# Mutating a minibinder against a Trichoderma CENP-V/GFA domain-containing protein

The target is a CENP-V/GFA domain-containing protein from Trichoderma.

Target sequence: MTTGSCYCGKIKIEFTGEPERKAICHCSNCRHYTGSMFSNNYVIPSDRFKVFGDPKEISKIADSGKLIVNCFCGDCGTTMYRWGDAFGGKEGMRIIQSGILDDKNIIDDFRPDLEMFTEDRVKWIVVIDGLAQHEKMPQS

Starting minibinder: VKLDDDDYFALFLLYFIEQDDELLNSPSSSSPKAKKLRALLSPKTLKVRARFKAAAEEILREYEESQARQQQ

Folding the sequences together gives this model.
């Protein structure tokens, strides 16, 4: 059982098992979404995820026409996770921001698998050893 | 059709799900990686994965069709 919370503690999340993917994303949308140099993401199927409290939701339409929903604490502003039609809807995937996890030791153990959008990496951020490196579109 | 960063994020996740499916169907499906993956794939989780795959495949299909039209 892994737990996370917003800065003020009013919104909590839980998930079970290891994330299906653990990915760092350097794209512009992730930088703006997080207010950070990149996002660090845990991808969890919705059947292994729970949220407690009443997060606020702000949605956008991706260029594909698919809904993206950003979930955050309305009281303290903490960005927590995303869902949406692009990720399979309400019964699809949850894209969790790793920094909200309560136990740093779990974050230490959930080392990312890969970095994405590496062409957009801020130049003074070092490439992380051992992680798969992918530009905007993965190679097939 | 144009795709933004969030669309590409979804397609990237589709790519990795497809890699996992290939691993599960391969002769090496008894490997430690395959066993670990299977432990996470309950019937409920498989339904969730299928919903995501369908959504991401729709994005990919529309993109590929628009690229084919652009070449003509």
């Amino acid at each position: 059982m892994t737990t996370g919370s917003c800065y003020c503690g009013k919104i909590k999340i839980e998930f079970t098992g290891e994330p299906e993917r653990k990915a760092i994303c350097h794209c512009s949308n992730c930088r703006h979404y997080t207010g950070s140099m990149f996002s660090n993401n845990y991808v969890i199927p919705s059947d292994r995820f729970k949220v407690f409290g009443d997060p606020k939701e702000i949605s956008k339409i991706a260029d594909s026409g698919k809904l993206i929903v950003n979930c955050f604490c309305g009281d303290c502003g903490t960005t927590m996770y995303r869902w949406g039609d692009a990720f399979g809807g309400k019964e699809g995937m949850r894209i969790i921001q790793s920094g909200i996890l309560d136990d740093k030791n779990i974050i230490d153990d959930f080392r990312p698998d890969l970095e994405m959008f590496t062409e957009d990496r801020v130049k003074w951020i070092v490439v992380i050893d051992g992680l798969a490196q992918h530009e905007k579109m993965p190679q097939s | 059709v144009k795709l933004d960063d969030d669309d590409y994020f979804a397609l990237f996740l589709l790519y990795f799900i497809e890699q996992d499916d290939e691993l599960l169907n391969s002769p090496s499906s008894s490997s430690p990686k395959a066993k670990k993956l299977r432990a996470l794939l309950s019937p409920k989780t498989l339904k969730v994965r299928a919903r995501f795959k369908a959504a991401a495949e729709e994005i990919l299909r529309e993109y590929e069709e628009s690229q084919a039209r652009q070449q003509q």

All structures and binding outcomes here are predicted by computation, and none is measured in an experiment.

## Y8L/I17V/R49I

In binder helix 1, Tyr8 packs against target Phe117, Lys136 and Met137, while Ile17 only grazes the target. Arg49, in helix 3, forms a salt bridge with target Glu20.

Relative to the starting design, these mutations greatly reduce predicted binding. No reliable bound structure emerges. Losing the aromatic ring or the salt bridge could be responsible, but their effects cannot be separated.

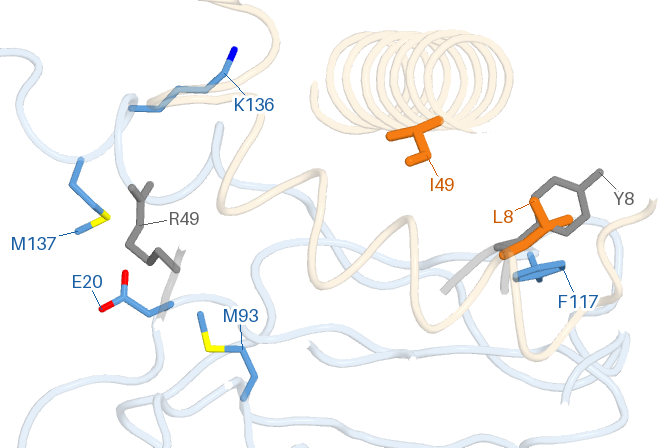
Y8L and R49I near target Phe117, Met137 and Glu20, with old side chains gray, new ones orange and target residues blue. The close-ups each come from a single predicted structure, whose polar contacts are dashed; a bond that most other predictions lack is treated as absent in the text.

## F9E/F16R

Both positions lie in binder helix 1. Phe9 nestles among target Cys25, Asn41, Phe87, Ile95 and Met116, and Phe16 rests on target Arg21, Leu114 and His134.

Predicted affinity falls far below that of the starting design. Glu9 pairs with target Arg82 but retains only Met116 from the old pocket, and Arg16 sits beside the like-charged target Arg21. Putting a charge in a largely nonpolar pocket is probably costly.

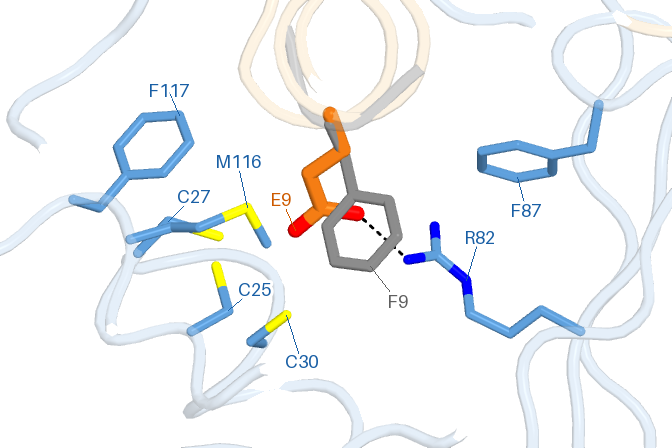
F9E among target Cys25, Arg82, Phe87 and Met116.

## D20Q/K36R

Binder Asp20, in helix 1, pairs with target Arg21 but lies near the like-charged Glu20. Lys36, in helix 2, pairs with target Glu18.

This mutant is predicted to associate about as readily as the starting design. Arg36 preserves its salt bridge, while Gln20 gives up both an attraction and a repulsion, which may cancel.

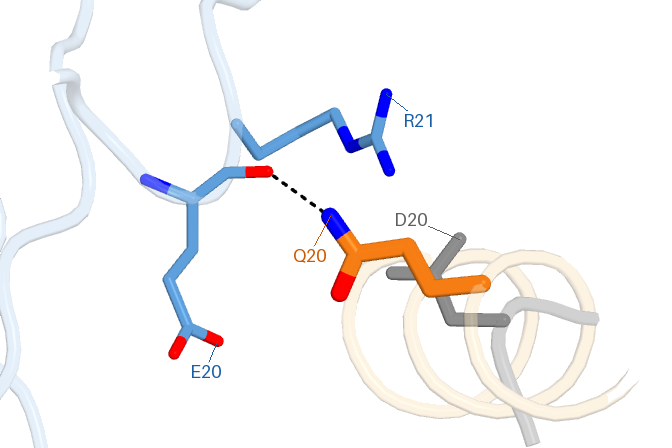
D20Q beside target Glu20 and Arg21.

## F16W/A55Y/I59E

Binder Phe16 lies on target Arg21, Leu114 and His134. In helix 3, Ala55 skims the target loop around Ala86, and Ile59 packs against target Ser64, Lys66 and Ala86.

The effect on modelled binding is a large reduction. Trp16 keeps the old contacts and Tyr55 reaches target Gly88, but Glu59 retains only Lys66, whose salt bridge to binder Glu58 disappears. Added bulk and lost nonpolar packing along helix 3 are plausible causes.

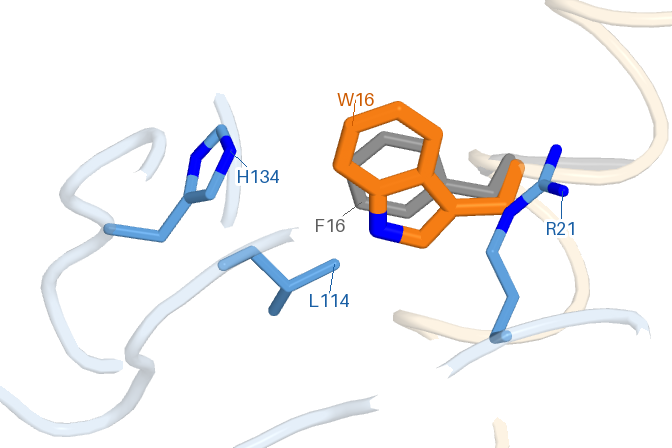
F16W against target Arg21, Leu114 and His134.

## F16R/L40R

Arginine again replaces binder Phe16, which covers target Arg21, Leu114 and His134. It also replaces Leu40, in helix 2, which brushes target Glu18 and Arg48.

Predicted affinity stays about level with the starting design. Arg16 still packs on target Arg21 and Leu114, and Arg40 meets target Glu18, although both approach positive charges. Since F16R is tolerated here, F9E becomes the likelier cause of the earlier drop.

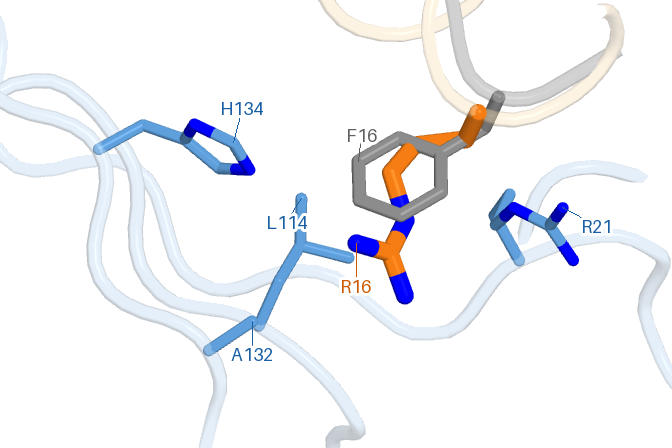
F16R beside target Arg21, Leu114 and His134.

## F16T/K44A/L46Q

Besides packing, binder Phe16 hydrogen-bonds to target Arg21 through its backbone. In helix 3, Lys44 leans on target Asp47, and Leu46 has no lasting contact.

The mutant is expected to bind about as readily as the starting design. Thr16 adds a hydrogen bond to target Arg21, Ala44 still touches target Asp47, and Gln46 stays free. Neither the ring at 16 nor the charge at 44 appears essential.

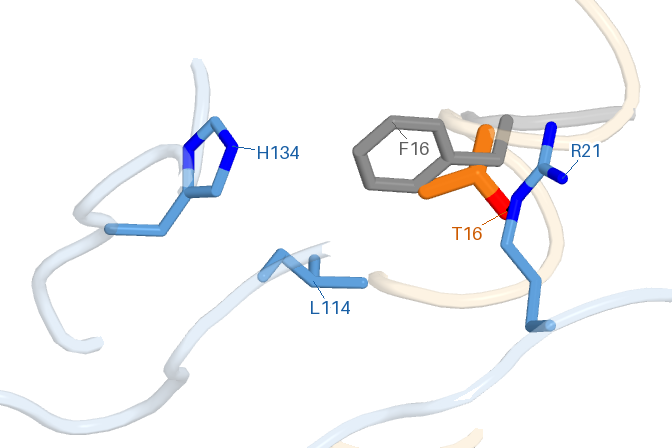
F16T near target Arg21, Leu114 and His134.

## D5S/D20W/R51K

Binder Asp5, which opens helix 1, packs on target Cys27, Asn29 and Phe117 and hydrogen-bonds to the Asn29 backbone. Asp20 pairs with target Arg21, and Arg51, in helix 3, with target Glu91.

Together the mutations reduce predicted binding. Ser5 hydrogen-bonds to target Asn29 but no longer packs on it, Trp20 trades its salt bridge for contact with target Glu20, and Lys51 keeps the pairing. Lost packing or a bulky tryptophan amid charges may be the cost.

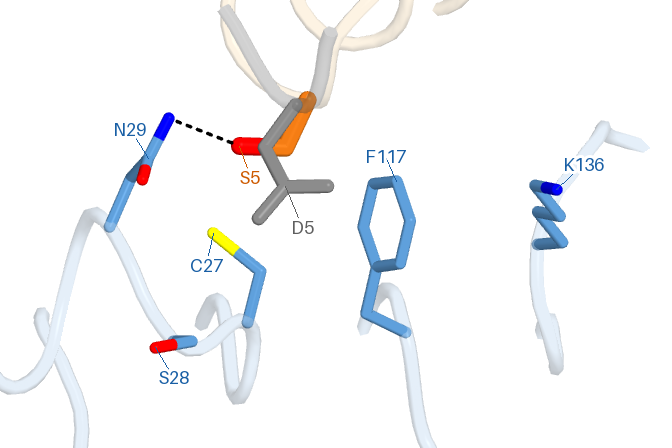
D5S beside target Cys27, Asn29 and Phe117.

## Y15E/F52A

Binder Tyr15, in helix 1, makes no persistent target contact. Phe52, in helix 3, packs against target Phe87 and Met93.

Predicted affinity rises, and this mutant becomes the best design so far. Glu15 only brushes target Met137, and Ala52 keeps Met93. Binder Leu13 now reaches target Phe87, Arg49 reaches target Met93, and Tyr8 hydrogen-bonds to target Gln139. Removing the ring at 52 may let neighbors settle closer, though neither mutation is tested alone.

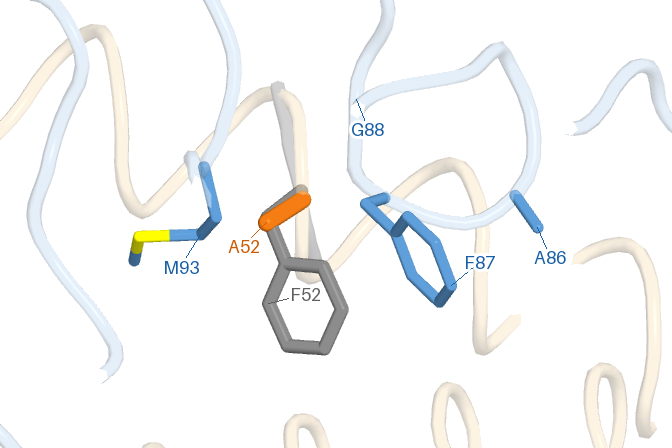
F52A next to target Phe87 and Met93.

## D5I/A55K

On the Y15E/F52A background, binder Asp5 still hydrogen-bonds to the backbone of target Asn29, and Ala55 rests on target Ala86.

The mutant is predicted to associate less readily than the best design so far. Ile5 keeps the old packing without the hydrogen bond, and Lys55 shifts to target Asp85 and Gly88. Binder Asp6 and Tyr8 also lose hydrogen bonds. A long side chain at 55 may unsettle the fit.

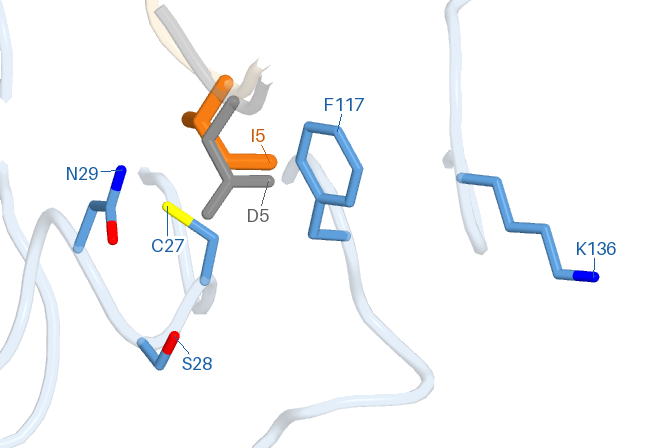
D5I against target Cys27, Asn29 and Phe117.

## D20Y/T45R/I59E

Binder Asp20 pairs with target Arg21. In helix 3, Thr45 packs on target Pro45 and hydrogen-bonds to Asp47, while Ile59 covers target Ser64, Lys66 and Ala86.

These mutations sharply reduce predicted binding, leaving no dependable model of the complex. Arginine may be too large for the threonine's place, and I59E again accompanies a steep drop, but no single cause is established.

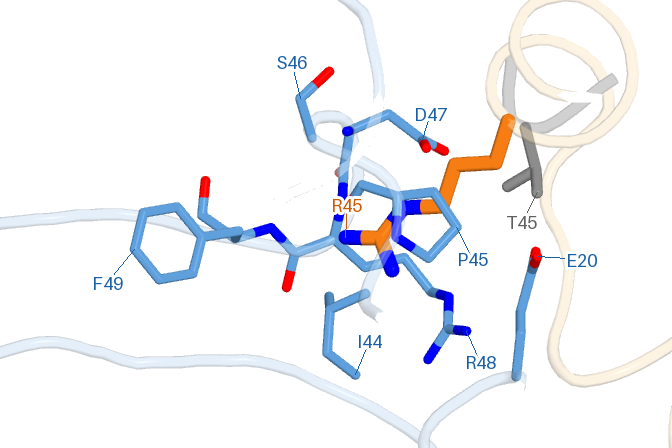
T45R near target Pro45 and Asp47, with the mutant superimposed on the earlier design's pose.

## A10S/F16T

In binder helix 1, Ala10 sits against target Ala86 and Phe87, and Phe16 against target Arg21 and Leu114.

Computed affinity stays roughly level with the best design so far. Ser10 preserves the packing and hydrogen-bonds to the backbone of target Ala86, while Thr16 hydrogen-bonds to target Arg21. Serine is apparently small enough for this site.

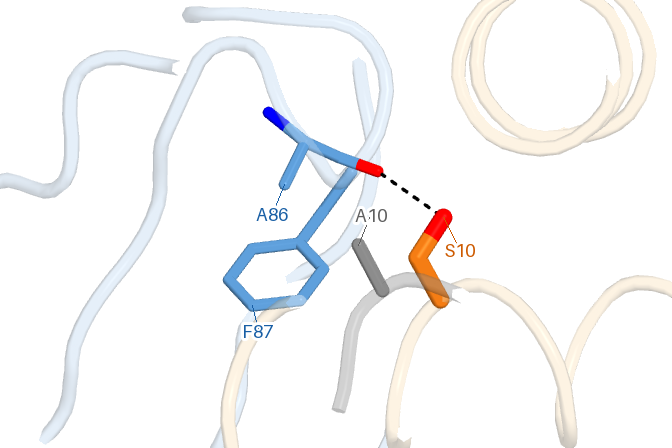
A10S against target Ala86 and Phe87.

## A55D/E58Y/Y63E

All these positions lie in binder helix 3. Ala55 touches target Ala86, Glu58 pairs with target Lys66, and Tyr63 skims the target's C-terminus.

The mutant is predicted to associate far less readily than the best design so far. Asp55 takes over the salt bridge to target Lys66 and hydrogen-bonds to the Gly88 backbone, Tyr58 packs on Lys66, and Glu63 makes no lasting contact. The new bonds may not repay the cost of placing a carboxylate close to target Asp85.

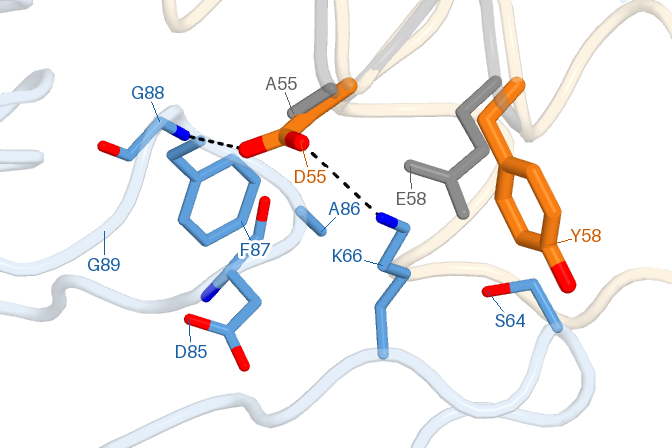
A55D and E58Y near target Lys66, Asp85, Ala86 and Gly88.

## F16N/D20Q/R49V

Binder Phe16 packs on target Arg21, and Asp20 pairs with it. Arg49 pairs with target Glu20 and lies against Met93.

The predicted effect is a large loss of binding. Asn16 and Gln20 scarcely reach the target, and Val49 retains only Met93. D20Q and other replacements at 16 are tolerated earlier, so R49V is a suspect, as is releasing target Glu20 and Arg21 together.

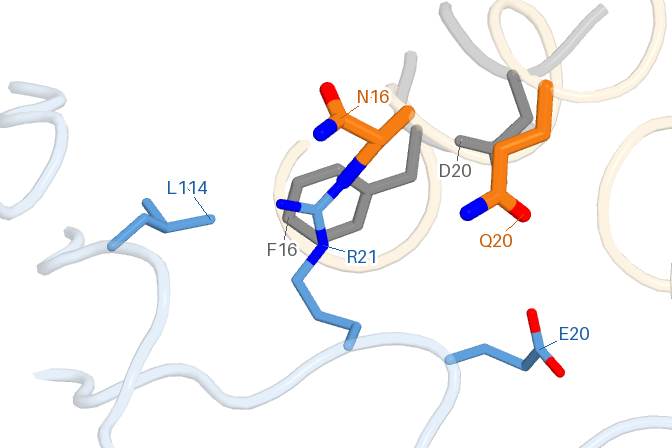
F16N and D20Q near target Glu20, Arg21 and Leu114.

## D7S/A52R

Binder Asp7, in helix 1, hydrogen-bonds to the backbone of target Asp63 and Ser64 and to the Ser64 side chain. Ala52 packs on target Met93.

Predicted affinity falls steeply, and no credible bound arrangement is found. Serine may be too short to hold the target loop, or arginine may suit the nonpolar surface at Met93 poorly.

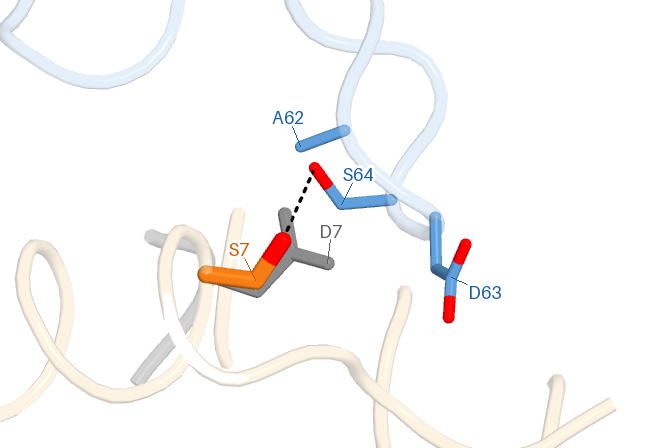
D7S beside target Ala62, Asp63 and Ser64.

## A10I/Q67M

Binder Ala10 fits against target Ala86 and Phe87. Gln67, late in helix 3, grazes target Ser140.

This mutant is expected to bind less readily than the best design so far. Ile10 additionally reaches target Ile68, and Met67 remains marginal. However, binder Asp4 loses its salt bridge to target Lys60, and Asp5 loses contact with target Cys27. The branched side chain may displace the start of helix 1.

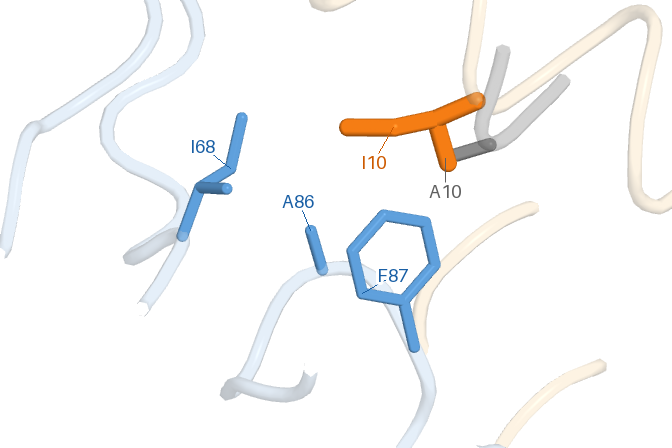
A10I among target Ile68, Ala86 and Phe87.

## D5P/L13I/K44A

Binder Asp5 packs on target Cys27, Asn29 and Phe117. Leu13, in helix 1, contacts target Val43, Phe87 and Met93, and Lys44 leans on target Asp47.

These mutations improve predicted binding, and the mutant becomes the best design so far. Each new residue keeps its packing partners, although Pro5 gives up the hydrogen bond to target Asn29. Binder Phe9 gains target Val43, and Phe12 gains target Arg21 and Ala23 while leaving His134. Proline suits the first turn of a helix and may steady it, and isoleucine may adjust the packing, but the credit is shared.

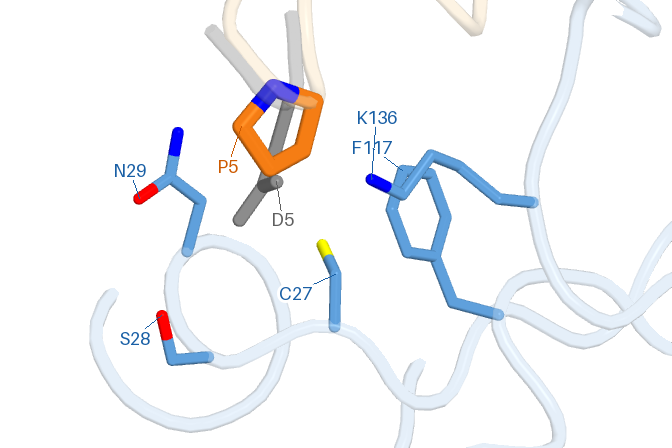
D5P against target Cys27, Asn29 and Phe117.

## D6N/A44R

With D5P/L13I/K44A carried forward, binder Asp6, in helix 1, forms salt bridges with target Lys60 and Arg82. Ala44 touches target Asp47.

Predicted affinity stays about level with the best design so far. Asn6 hydrogen-bonds to target Arg82 and packs on Ile68 and Phe87, perhaps offsetting the lost salt bridges. Arg44 simply rests on target Asp47.

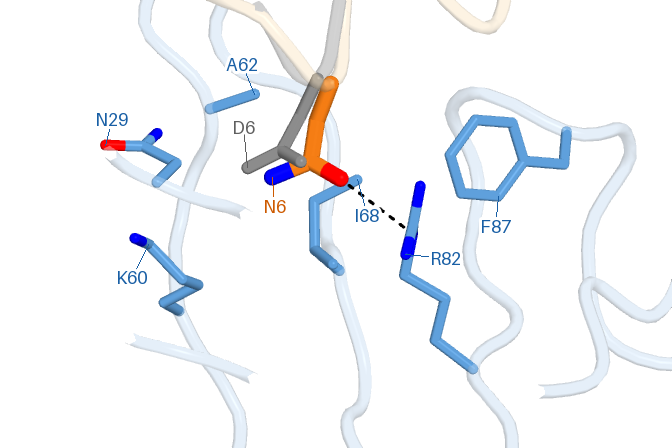
D6N among target Lys60, Ile68, Arg82 and Phe87.

## L41A/E58L/E62D

Binder Leu41, in a loop, brushes target Glu20. In helix 3, Glu58 pairs with target Lys66, and Glu62 grazes target Ser64.

The mutant is predicted to associate about as readily as the best design so far. Ala41 and Asp62 make no lasting contact, and Leu58 hardly reaches target Lys66, suggesting that this salt bridge is dispensable.

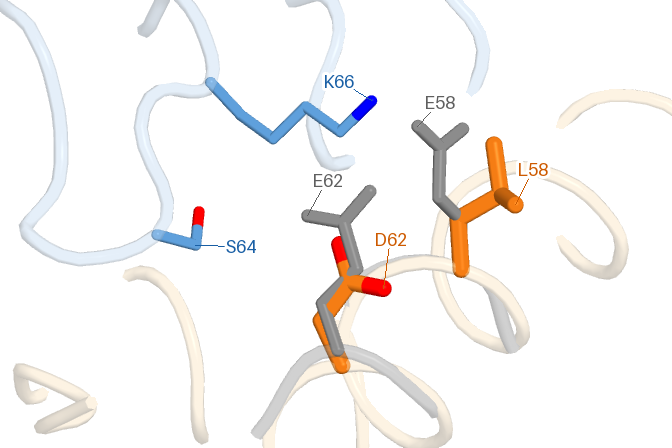
E58L and E62D near target Ser64 and Lys66.

## The final design and what the target favors

The best design overall carries D5P/L13I/Y15E/K44A/F52A. It has a confidently modelled interface and is predicted to bind far better than the starting design.

Final sequence: VKLDPDDYFALFILEFIEQDDELLNSPSSSSPKAKKLRALLSPATLKVRARAKAAAEEILREYEESQARQQQ

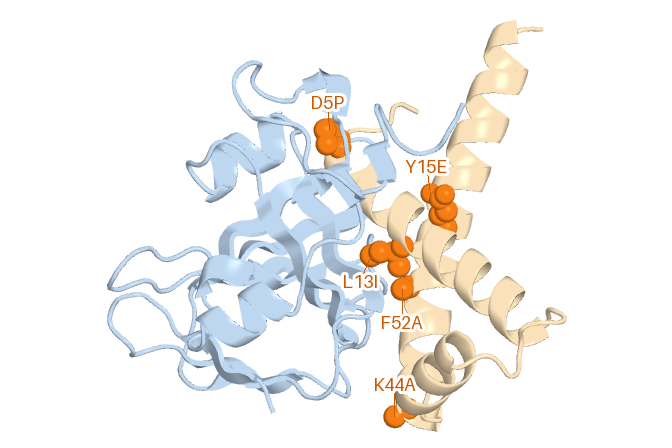
The final complex, with the target pale blue, the binder pale orange and the mutated side chains as orange spheres.

The predictions favor a nonpolar face on binder helix 1. Phe9 and Ile13 cover the target patch around Val43 and Phe87, flanked by Tyr8 and Phe12, with Pro5 against target Cys27 and Phe117. Small side chains are favored at binder positions 10, 52 and 55, and a nonpolar one at 59.

Around this core, the predictions favor keeping binder Asp7 on the target's Asp63–Ser64 loop, Thr45 on target Asp47, and Arg49 on target Glu20. Binder positions 6, 16, 44 and 58 accept some substitutions.

Changes to avoid include a charge at binder position 9 or 59, extra bulk at 10 or 55, and removal of Arg49. Because the mutations come in groups, these preferences remain inferences, and mutants that gain new contacts can still be predicted to bind worse.